Designing a minibinder against a Flavobacteriaceae MPN domain-containing protein

Target sequence: METNATTHDLMRPYEVTLHYKRPLFNTMKKISSSRDSSHLLKEFINPNILDVKEFFWTIFLSRANCVLGIATIGCGDVTGVMVNIREIFQLTLLFHATHIIVAHNHPSGKLTPSEKDQKITRKLQRGVALFDVKLLDHLILTSESYYSFSDNGIL

Starting binder: MELEEIFFIASNREQLLEIAMDAVAEGLEEDDDVRIDLERSDTVITLFFRPRDSDEVYKRITIRVR

In silico complex, binder last:
Amino acid sequence: METNATTHDLMRPYEVTLHYKRPLFNTMKKISSSRDSSHLLKEFINPNILDVKEFFWTIFLSRANCVLGIATIGCGDVTGVMVNIREIFQLTLLFHATHIIVAHNHPSGKLTPSEKDQKITRKLQRGVALFDVKLLDHLILTSESYYSFSDNGIL
Amino acid sequence: MELEEIFFIASNREQLLEIAMDAVAEGLEEDDDVRIDLERSDTVITLFFRPRDSDEVYKRITIRVR
């Protein structure tokens, strides 16, 4: 139970990044649906943050859609999250990922993507495609449900 | 329109890709509407930046392995 450690001593964002180790191939999780992506993310994410503010995550995948890693890319205020595209690209290269899935949450509980959400999705899709990486989906998460861009035909 | 040319030297193929990915990410962060295309070989990556409403290249970045 992690309760009373100071934030900078634990280096919580750093700890998440530094602790990732790729599992052995025969234990790697595979993604075959938006439901798989949502379940994986909700297992990874502390559920208590989903109603507090916006966060942005990326799942890094092999060509076989085996999970290579998950990273928290950004954190924002109630008006939105700044997406660090450079960090996504750097981690894509680090993981040798050929597919990625992105996600963010809506603390309000709304599942509808904003125009800003759609713009960042197109930017990421076009950007990673230059390097032969495919953006498979963008999920919007709430504490109760999820919305998939891919399932709704906008990705 | 004046074409801006920028050149980088990479030490190896990994750095070539790193510099190219950083340049693309920076362009996308700076301009929501920029259009970027890439041409590559084993030793060279060339990036072409175009505005939203024109096919004219206004910036070209060439990254070569030493």
């Amino acid at each position: 139970m992690e309760t009373n450690a100071t934030t900078h001593d634990l280096m919580r964002p750093y700890e998440v990044t530094l602790h990732y180790k790729r599992p052995l191939f025969n234990t790697m999780k595979k993604i075959s649906s938006s439901r798989d992506s949502s379940h994986l993310l909700k297992e990874f994410i502390n559920p208590n943050i989903l109603d507090v503010k916006e966060f942005f995550w990326t799942i890094f995948l092999s060509r076989a859609n085996c999970v290579l890693g998950i990273a928290t890319i950004g954190c924002g205020d109630v008006t939105g999250v700044m997406v660090n595209i450079r960090e996504i690209f750097q981690l894509t290269l680090l993981f040798h990922a050929t597919h990625i899935i992105v996600a963010h949450n809506h603390p309000s509980g709304k599942l509808t993507p904003s125009e800003k959400d759609q713009k960042i999705t197109r930017k990421l899709q076009r950007g990673v495609a230059l390097f032969d990486v495919k953006l498979l989906d963008h999920l919007i998460l709430t504490s109760e449900s999820y919305y998939s861009f891919s399932d709704n035909g906008i990705l | 329109m004046e074409l801006e040319e920028i050149f980088f030297i990479a030490s190896n193929r990994e750095q070539l890709l790193e510099i190219a990915m950083d340049a693309v990410a920076e362009g996308l962060e700076e301009d929501d509407d920029v259009r970027i295309d890439l041409e590559r070989s084993d030793t060279v990556i060339t990036l072409f930046f175009r505005p939203r409403d024109s096919d004219e290249v206004y910036k070209r970045i060439t990254i070569r392995v030493r």

All structures and binding outcomes here are computed, not measured.

1. The p.Met21Asn, p.Ala25Ser, p.Leu28Ile mutant is built from the starting binder, the first incumbent. It is predicted to bind far more weakly and has no reliable placement. All three sites lie on binder helix 1, where Met21 rests against target Phe89, Leu93 and Phe131, Ala25 against Ile85, Arg86 and Phe89, and Leu28 against Ile85. Polar replacements probably suit this largely hydrophobic surface poorly.

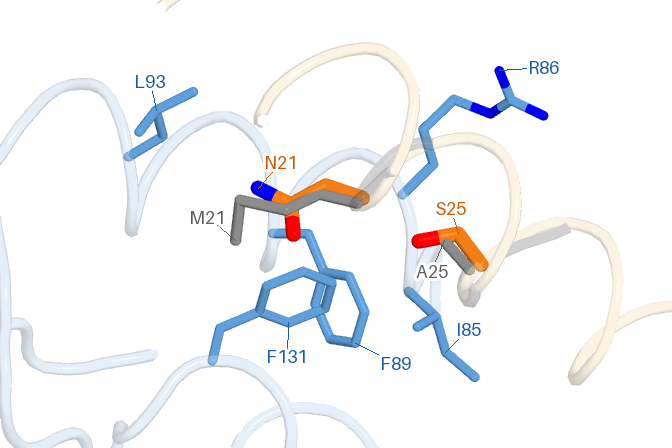
Mutations p.Met21Asn and p.Ala25Ser on the earlier pose near target Ile85, Phe89 and Phe131, with old side chains gray, new ones orange and target residues blue. In every panel, a dashed line is a polar contact in that particular model; a bond that most other predictions lack is treated as absent in the text.

2. The binder with p.Ala25Gln, p.Glu29Ser and p.Leu38Trp is predicted to underperform the incumbent badly, with no trustworthy pose. Leu38, on binder strand 2, normally covers target Leu130 and Phe131, while Glu29 hydrogen-bonds to the backbone of target Ile85 and Arg86. Added bulk at 25 and 38 may crowd the interface.

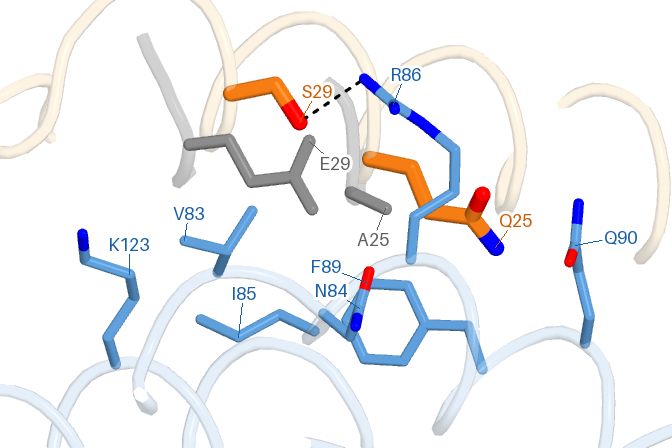
Mutations p.Ala25Gln and p.Glu29Ser near target Ile85, Arg86 and Phe89.

3. In the p.Leu28Ser, p.Glu29Phe, p.Arg40Ile mutant, predicted recognition is far poorer than the incumbent's, and placement is uncertain. Serine lacks the hydrocarbon that Leu28 sets against target Ile85, and phenylalanine cannot make Glu29's side-chain hydrogen bonds. Binder Arg40 only grazes target Asp132, so it has little contact to lose.

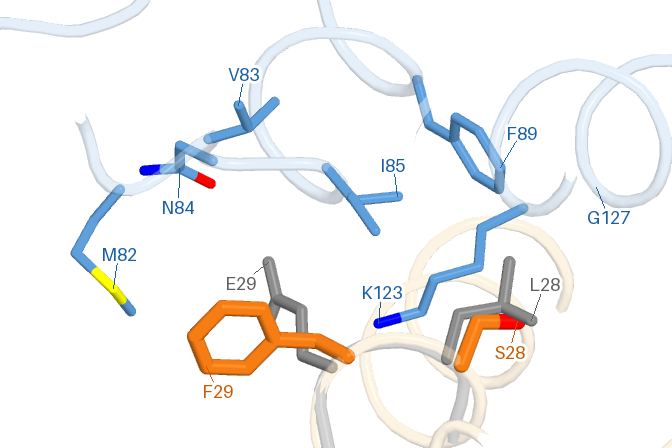
Mutations p.Glu29Phe and p.Leu28Ser on the earlier pose near target Ile85 and Lys123.

4. Carrying p.Ala20Pro, p.Asp32Gln and p.Leu38Asp, the binder forms a much weaker predicted interaction, without a dependable pose. Each mutation is suspect. Proline may kink helix 1 where it meets target Phe131, glutamine removes the charge pairing binder loop residue Asp32 with target Lys123, and aspartate faces nonpolar target Leu130 and Phe131.

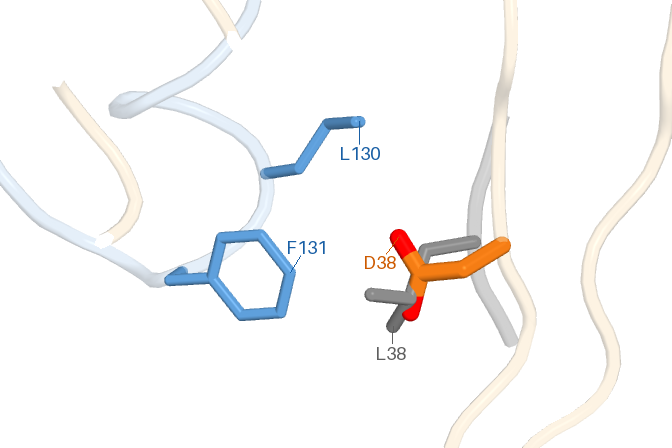
Mutation p.Leu38Asp on the earlier pose near target Leu130 and Phe131.

5. The p.Ile9Pro, p.Asp22Ser, p.Asp37Glu mutant's predicted engagement remains about steady. Binder Ser22 hydrogen-bonds to target Arg86, where aspartate merely packed, and the other two sites stay peripheral. Binder residues 32 and 34 gain backbone hydrogen bonds to target Arg126, while Leu28 loses its packing and Glu29 its hydrogen bonds. These shifts may cancel, and the incumbent stays.

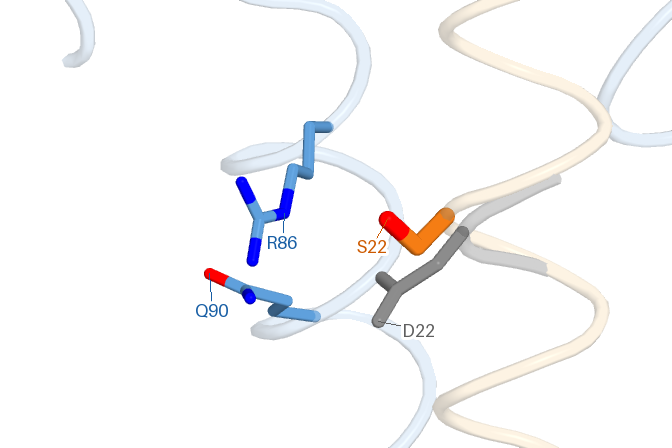
Mutation p.Asp22Ser near target Arg86 and Gln90.

6. The p.Asp22Val, p.Val24Tyr, p.Asp32Trp mutant is predicted to be much the weaker binder and cannot be placed reliably. Binder Val24 nestles against target Phe89, Leu130 and Phe131, where tyrosine may not fit. The other mutations remove negative charges beside target Arg86 and Lys123.

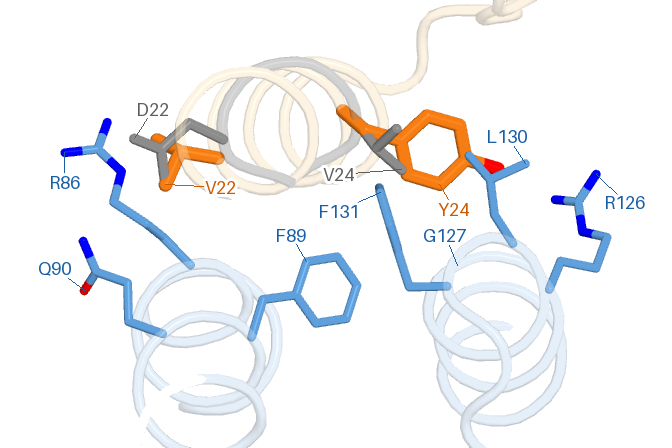
Mutations p.Val24Tyr and p.Asp22Val near target Arg86, Phe89, Leu130 and Phe131.

7. The binder with p.Ala25Gly, p.Leu28Thr and p.Glu29Ile falls far short of the incumbent in prediction, its pose unresolved. Glycine removes the methyl group facing target Ile85, Arg86 and Phe89. Glycine and beta-branched residues also favor helices less, so the trio may loosen helix 1.

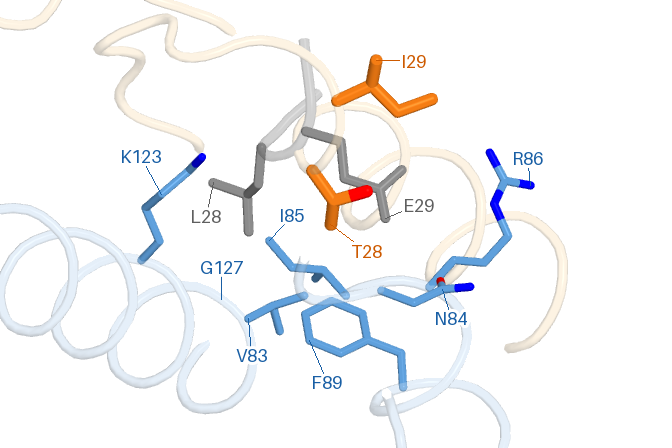
Mutations p.Leu28Thr and p.Glu29Ile on the earlier pose near target Ile85 and Lys123.

8. In the p.Leu17Arg, p.Leu28His, p.Leu38Ala mutant, computed recognition is much poorer, and no convincing complex emerges. The original leucines cover target Leu93, Ile85 and the Leu130/Phe131 patch, respectively. Charged, polar or short replacements probably bury these surfaces less well.

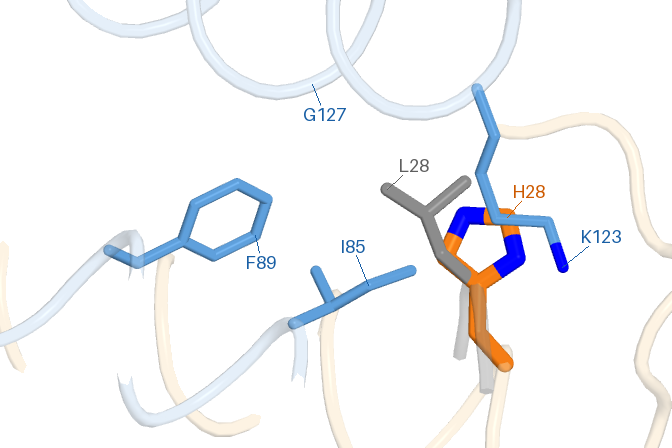
Mutation p.Leu28His near target Ile85, Phe89 and Lys123.

9. Carrying p.Leu17Gln, p.Ala25Lys and p.Leu38Phe, the binder is expected to interact far more weakly, with its position in doubt. Lysine brings length and positive charge beside target Arg86, and glutamine offers an amide to target Leu93. Phenylalanine keeps binder position 38 hydrophobic but changes its shape.

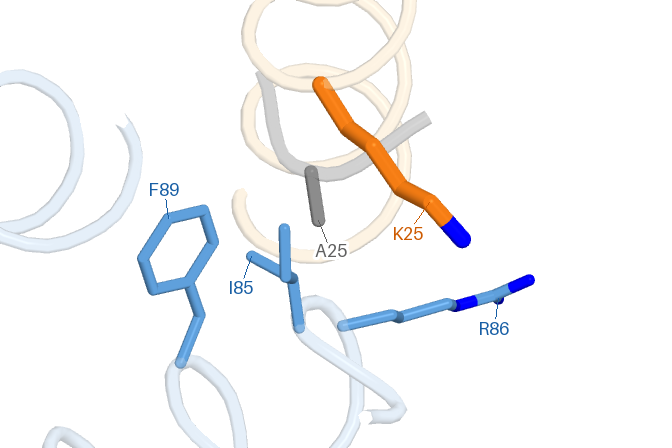
Mutation p.Ala25Lys near target Ile85, Arg86 and Phe89.

10. The p.Leu16Gln, p.Glu29Thr, p.Arg40Lys mutant's predicted engagement intensifies, and it becomes the incumbent. Lys40, on binder strand 2, forms a salt bridge with target Asp132, which arginine only brushed. This may help, though no mutation is tested alone. Binder Gln16 makes no lasting contact, Thr29 gives up glutamate's hydrogen bonds, and Leu28 leaves target Ile85, so those lost contacts appear dispensable.

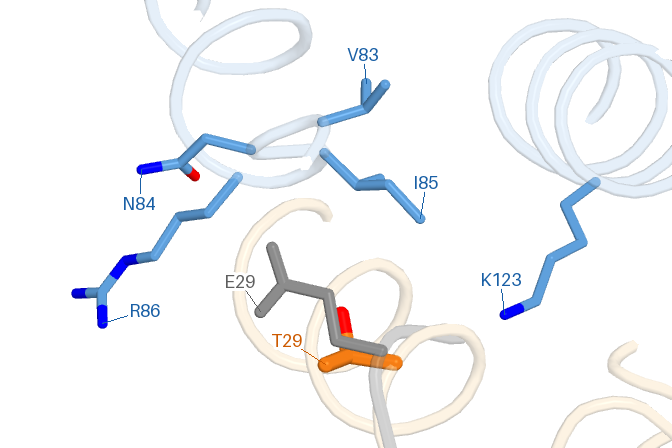
Mutation p.Glu29Thr near target Ile85, Arg86 and Lys123.

11. The p.Asp32Asn, p.Val34Ile, p.Asp37Gln mutant, built from the new incumbent, is predicted to be far weaker. In the incumbent's loop, Asp32 pairs with target Lys119 and Lys123, and Val34's backbone hydrogen-bonds to target Arg126. None of the replacements holds a contact. Asparagine resembles aspartate in size but is neutral, which suggests that charge matters here.

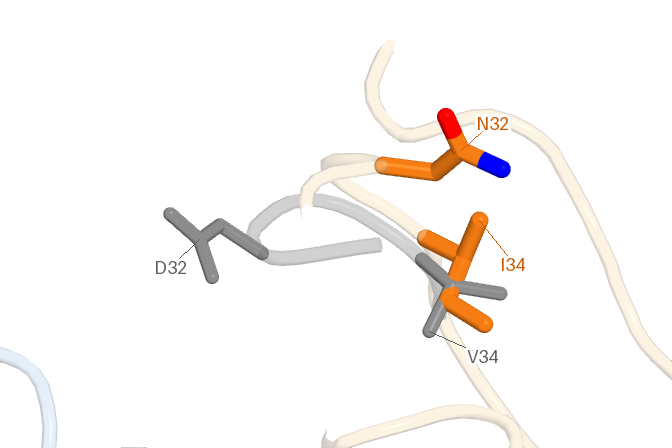
Mutations p.Asp32Asn and p.Val34Ile, with the old binder laid onto the new pose and no target residue close enough to draw.

12. The binder with p.Ile9Ala, p.Glu18Ser and p.Val65Ile is predicted to outbind the incumbent, and replaces it. On helix 1, Ser18 trades glutamate's packing against target Leu93 for side-chain and backbone hydrogen bonds with target Gln90. Binder Asp22 now also bonds to Gln90, and Leu28 settles against target Phe89. The small serine may allow a closer approach, although positions 9 and 65, away from the target, could contribute indirectly.

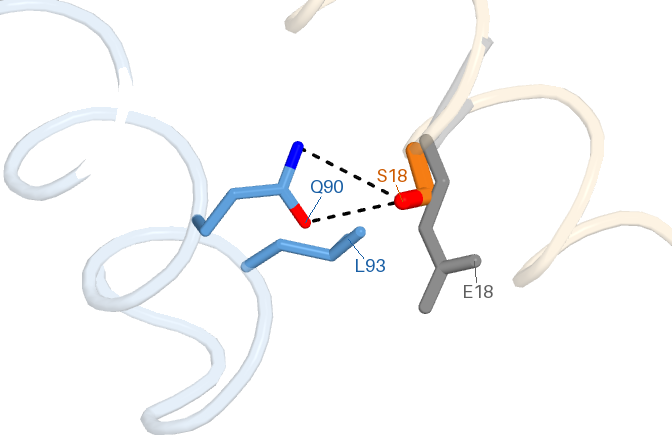
Mutation p.Glu18Ser near target Gln90 and Leu93.

13. In the p.Leu17Phe, p.Ile36Val, p.Leu38Ile mutant, predicted recognition is far poorer than the incumbent's. The pose shifts: binder Phe17 meets target Phe131 instead of Leu93, and Leu28 loses target Phe89. Binder Val36 still touches target Leu130, but Ile38 only skims Leu130 and Phe131. Every replacement is hydrophobic, so shape seems to matter too.

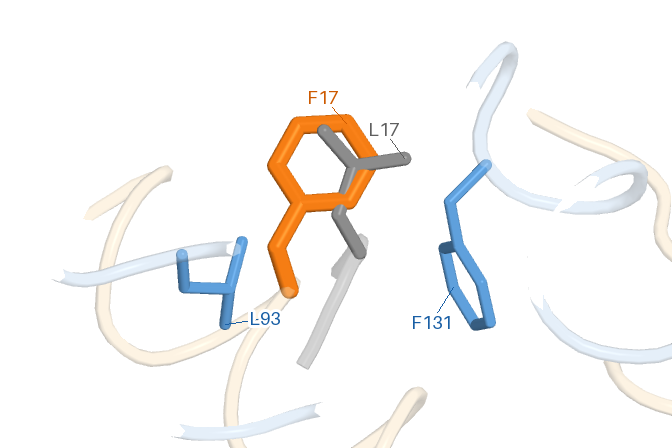
Mutation p.Leu17Phe near target Leu93 and Phe131.

14. Carrying p.Leu17Phe, p.Asp32Trp and p.Leu38Ile, the binder forms a much weaker modelled interaction and has no credible pose. Two mutations recur from the previous mutant, now joined by a bulky, neutral tryptophan that cannot replace Asp32's salt bridges to target Lys119 and Lys123.

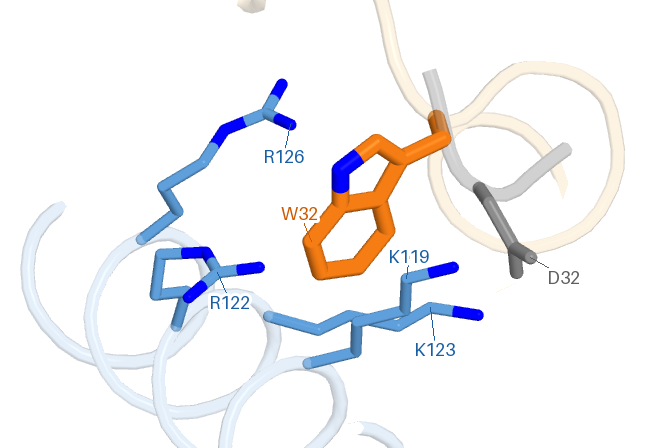
Mutation p.Asp32Trp near target Lys119, Lys123 and Arg126.

15. The p.Asp22His, p.Ala25Gln, p.Asp37Lys mutant's predicted engagement fades sharply, leaving its placement unclear. The incumbent's Asp22 forms a salt bridge with target Arg86 and a hydrogen bond with Gln90, and histidine lacks the negative charge. Glutamine may again overfill binder position 25, whereas Asp37 has only a marginal contact to lose.

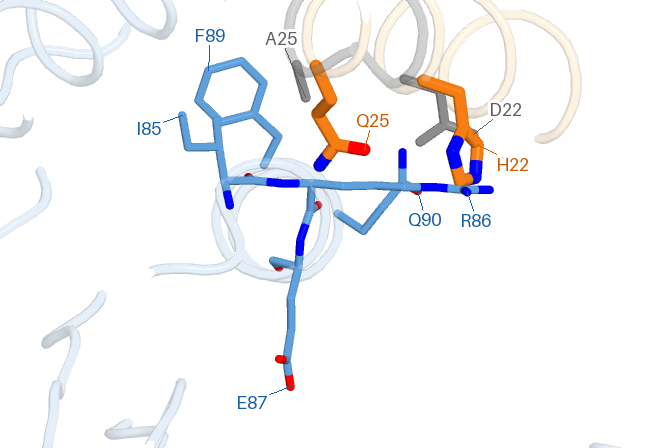
Mutations p.Ala25Gln and p.Asp22His on the earlier pose near target Arg86, Phe89 and Gln90.

16. The p.Gln16Leu, p.Leu28Phe, p.Pro51Asn mutant is predicted to be a far weaker binder than the incumbent. Binder Phe28 keeps the backbone hydrogen bond to target Lys123 but leaves Phe89 for Lys123, Arg126 and Gly127. Binder Glu26 gains a salt bridge with target Arg86, and positions 16 and 51 stay out of contact. Losing Phe89 may hurt, but the contacts do not fully explain so large a drop.

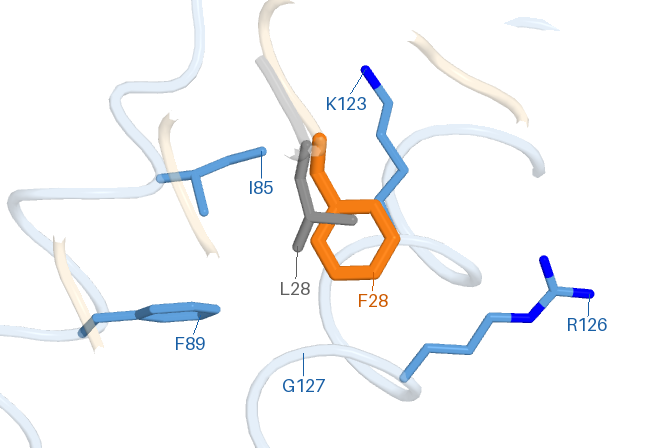
Mutation p.Leu28Phe near target Phe89, Lys123, Arg126 and Gly127.

17. The binder with p.Asp22Thr, p.Ala25Glu and p.Leu28Gln is expected to trail the incumbent widely, with no well-defined pose. Threonine gives up the salt bridge to target Arg86, while the other mutations put polar groups where alanine and leucine meet target Phe89, probably a costly place to bury them.

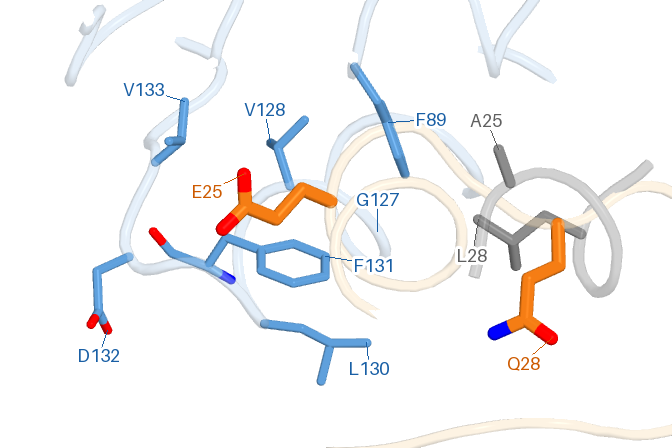
Mutations p.Leu28Gln and p.Ala25Glu on the earlier pose, with target Phe89, Leu130 and Phe131.

18. In the p.Ser18Phe, p.Ala25Gly, p.Leu28Phe mutant, predicted recognition is much poorer, and the pose is unreliable. Phenylalanine at binder position 18 lacks the hydroxyl that bonds to target Gln90. Shrinking Ala25 and enlarging Leu28 may also spoil the fit around target Phe89.

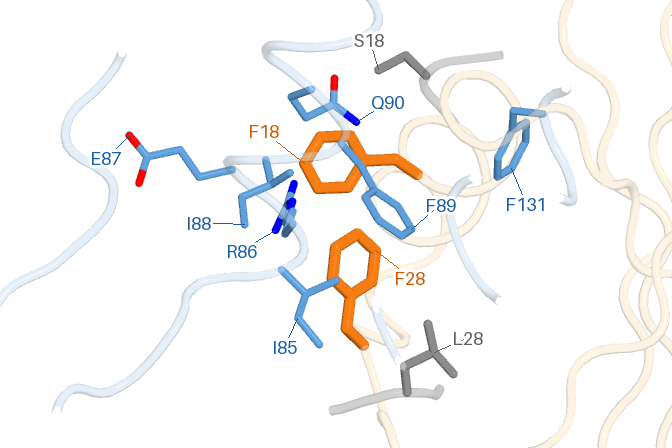
Mutations p.Leu28Phe and p.Ser18Phe on the earlier pose near target Phe89 and Gln90.

The best design overall is mutant 12, which has a confidently modelled interface and is predicted to outbind the start. It carries p.Ile9Ala, p.Leu16Gln, p.Glu18Ser, p.Glu29Thr, p.Arg40Lys and p.Val65Ile.

Final binder: MELEEIFFAASNREQQLSIAMDAVAEGLTEDDDVRIDLEKSDTVITLFFRPRDSDEVYKRITIRIR

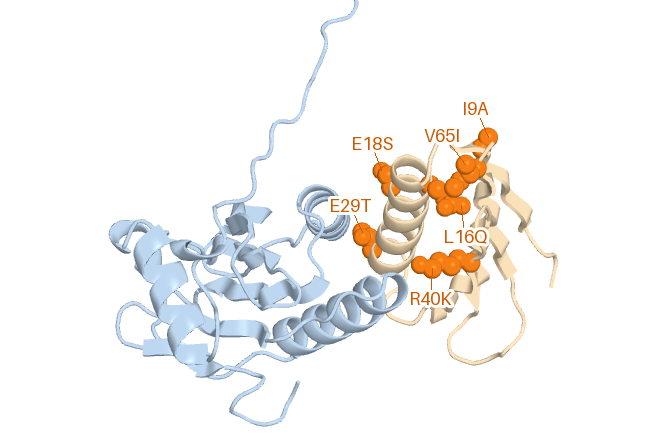
The final complex, with the target pale blue, the binder pale orange and side chains that differ from the start as orange spheres.

The predictions favor a closely fitted hydrophobic face over target Ile85, Phe89, Leu93, Leu130 and Phe131. Binder Leu17, Ala20, Met21, Val24, Ala25 and Leu28 supply it from helix 1, with Ile36 and Leu38 from strand 2. Position 25 appears to need alanine's small methyl group, and 17, 28 and 38 leucine's shape.

Around that face, they favor a small hydrogen-bonding residue at binder position 18 for target Gln90, aspartate at 22 for Arg86 and Gln90 (serine is tolerated in one mutant), and aspartate at 32 for Lys119 and Lys123. Binder Lys40's salt bridge is not among the final model's steady contacts, so its value is less certain.

Because mutations always come in groups, each preference is an inference. The predictions argue against neutralizing binder Asp32, putting glycine or proline in the contact helix, and introducing polar groups, aromatic rings or different branching into the hydrophobic face.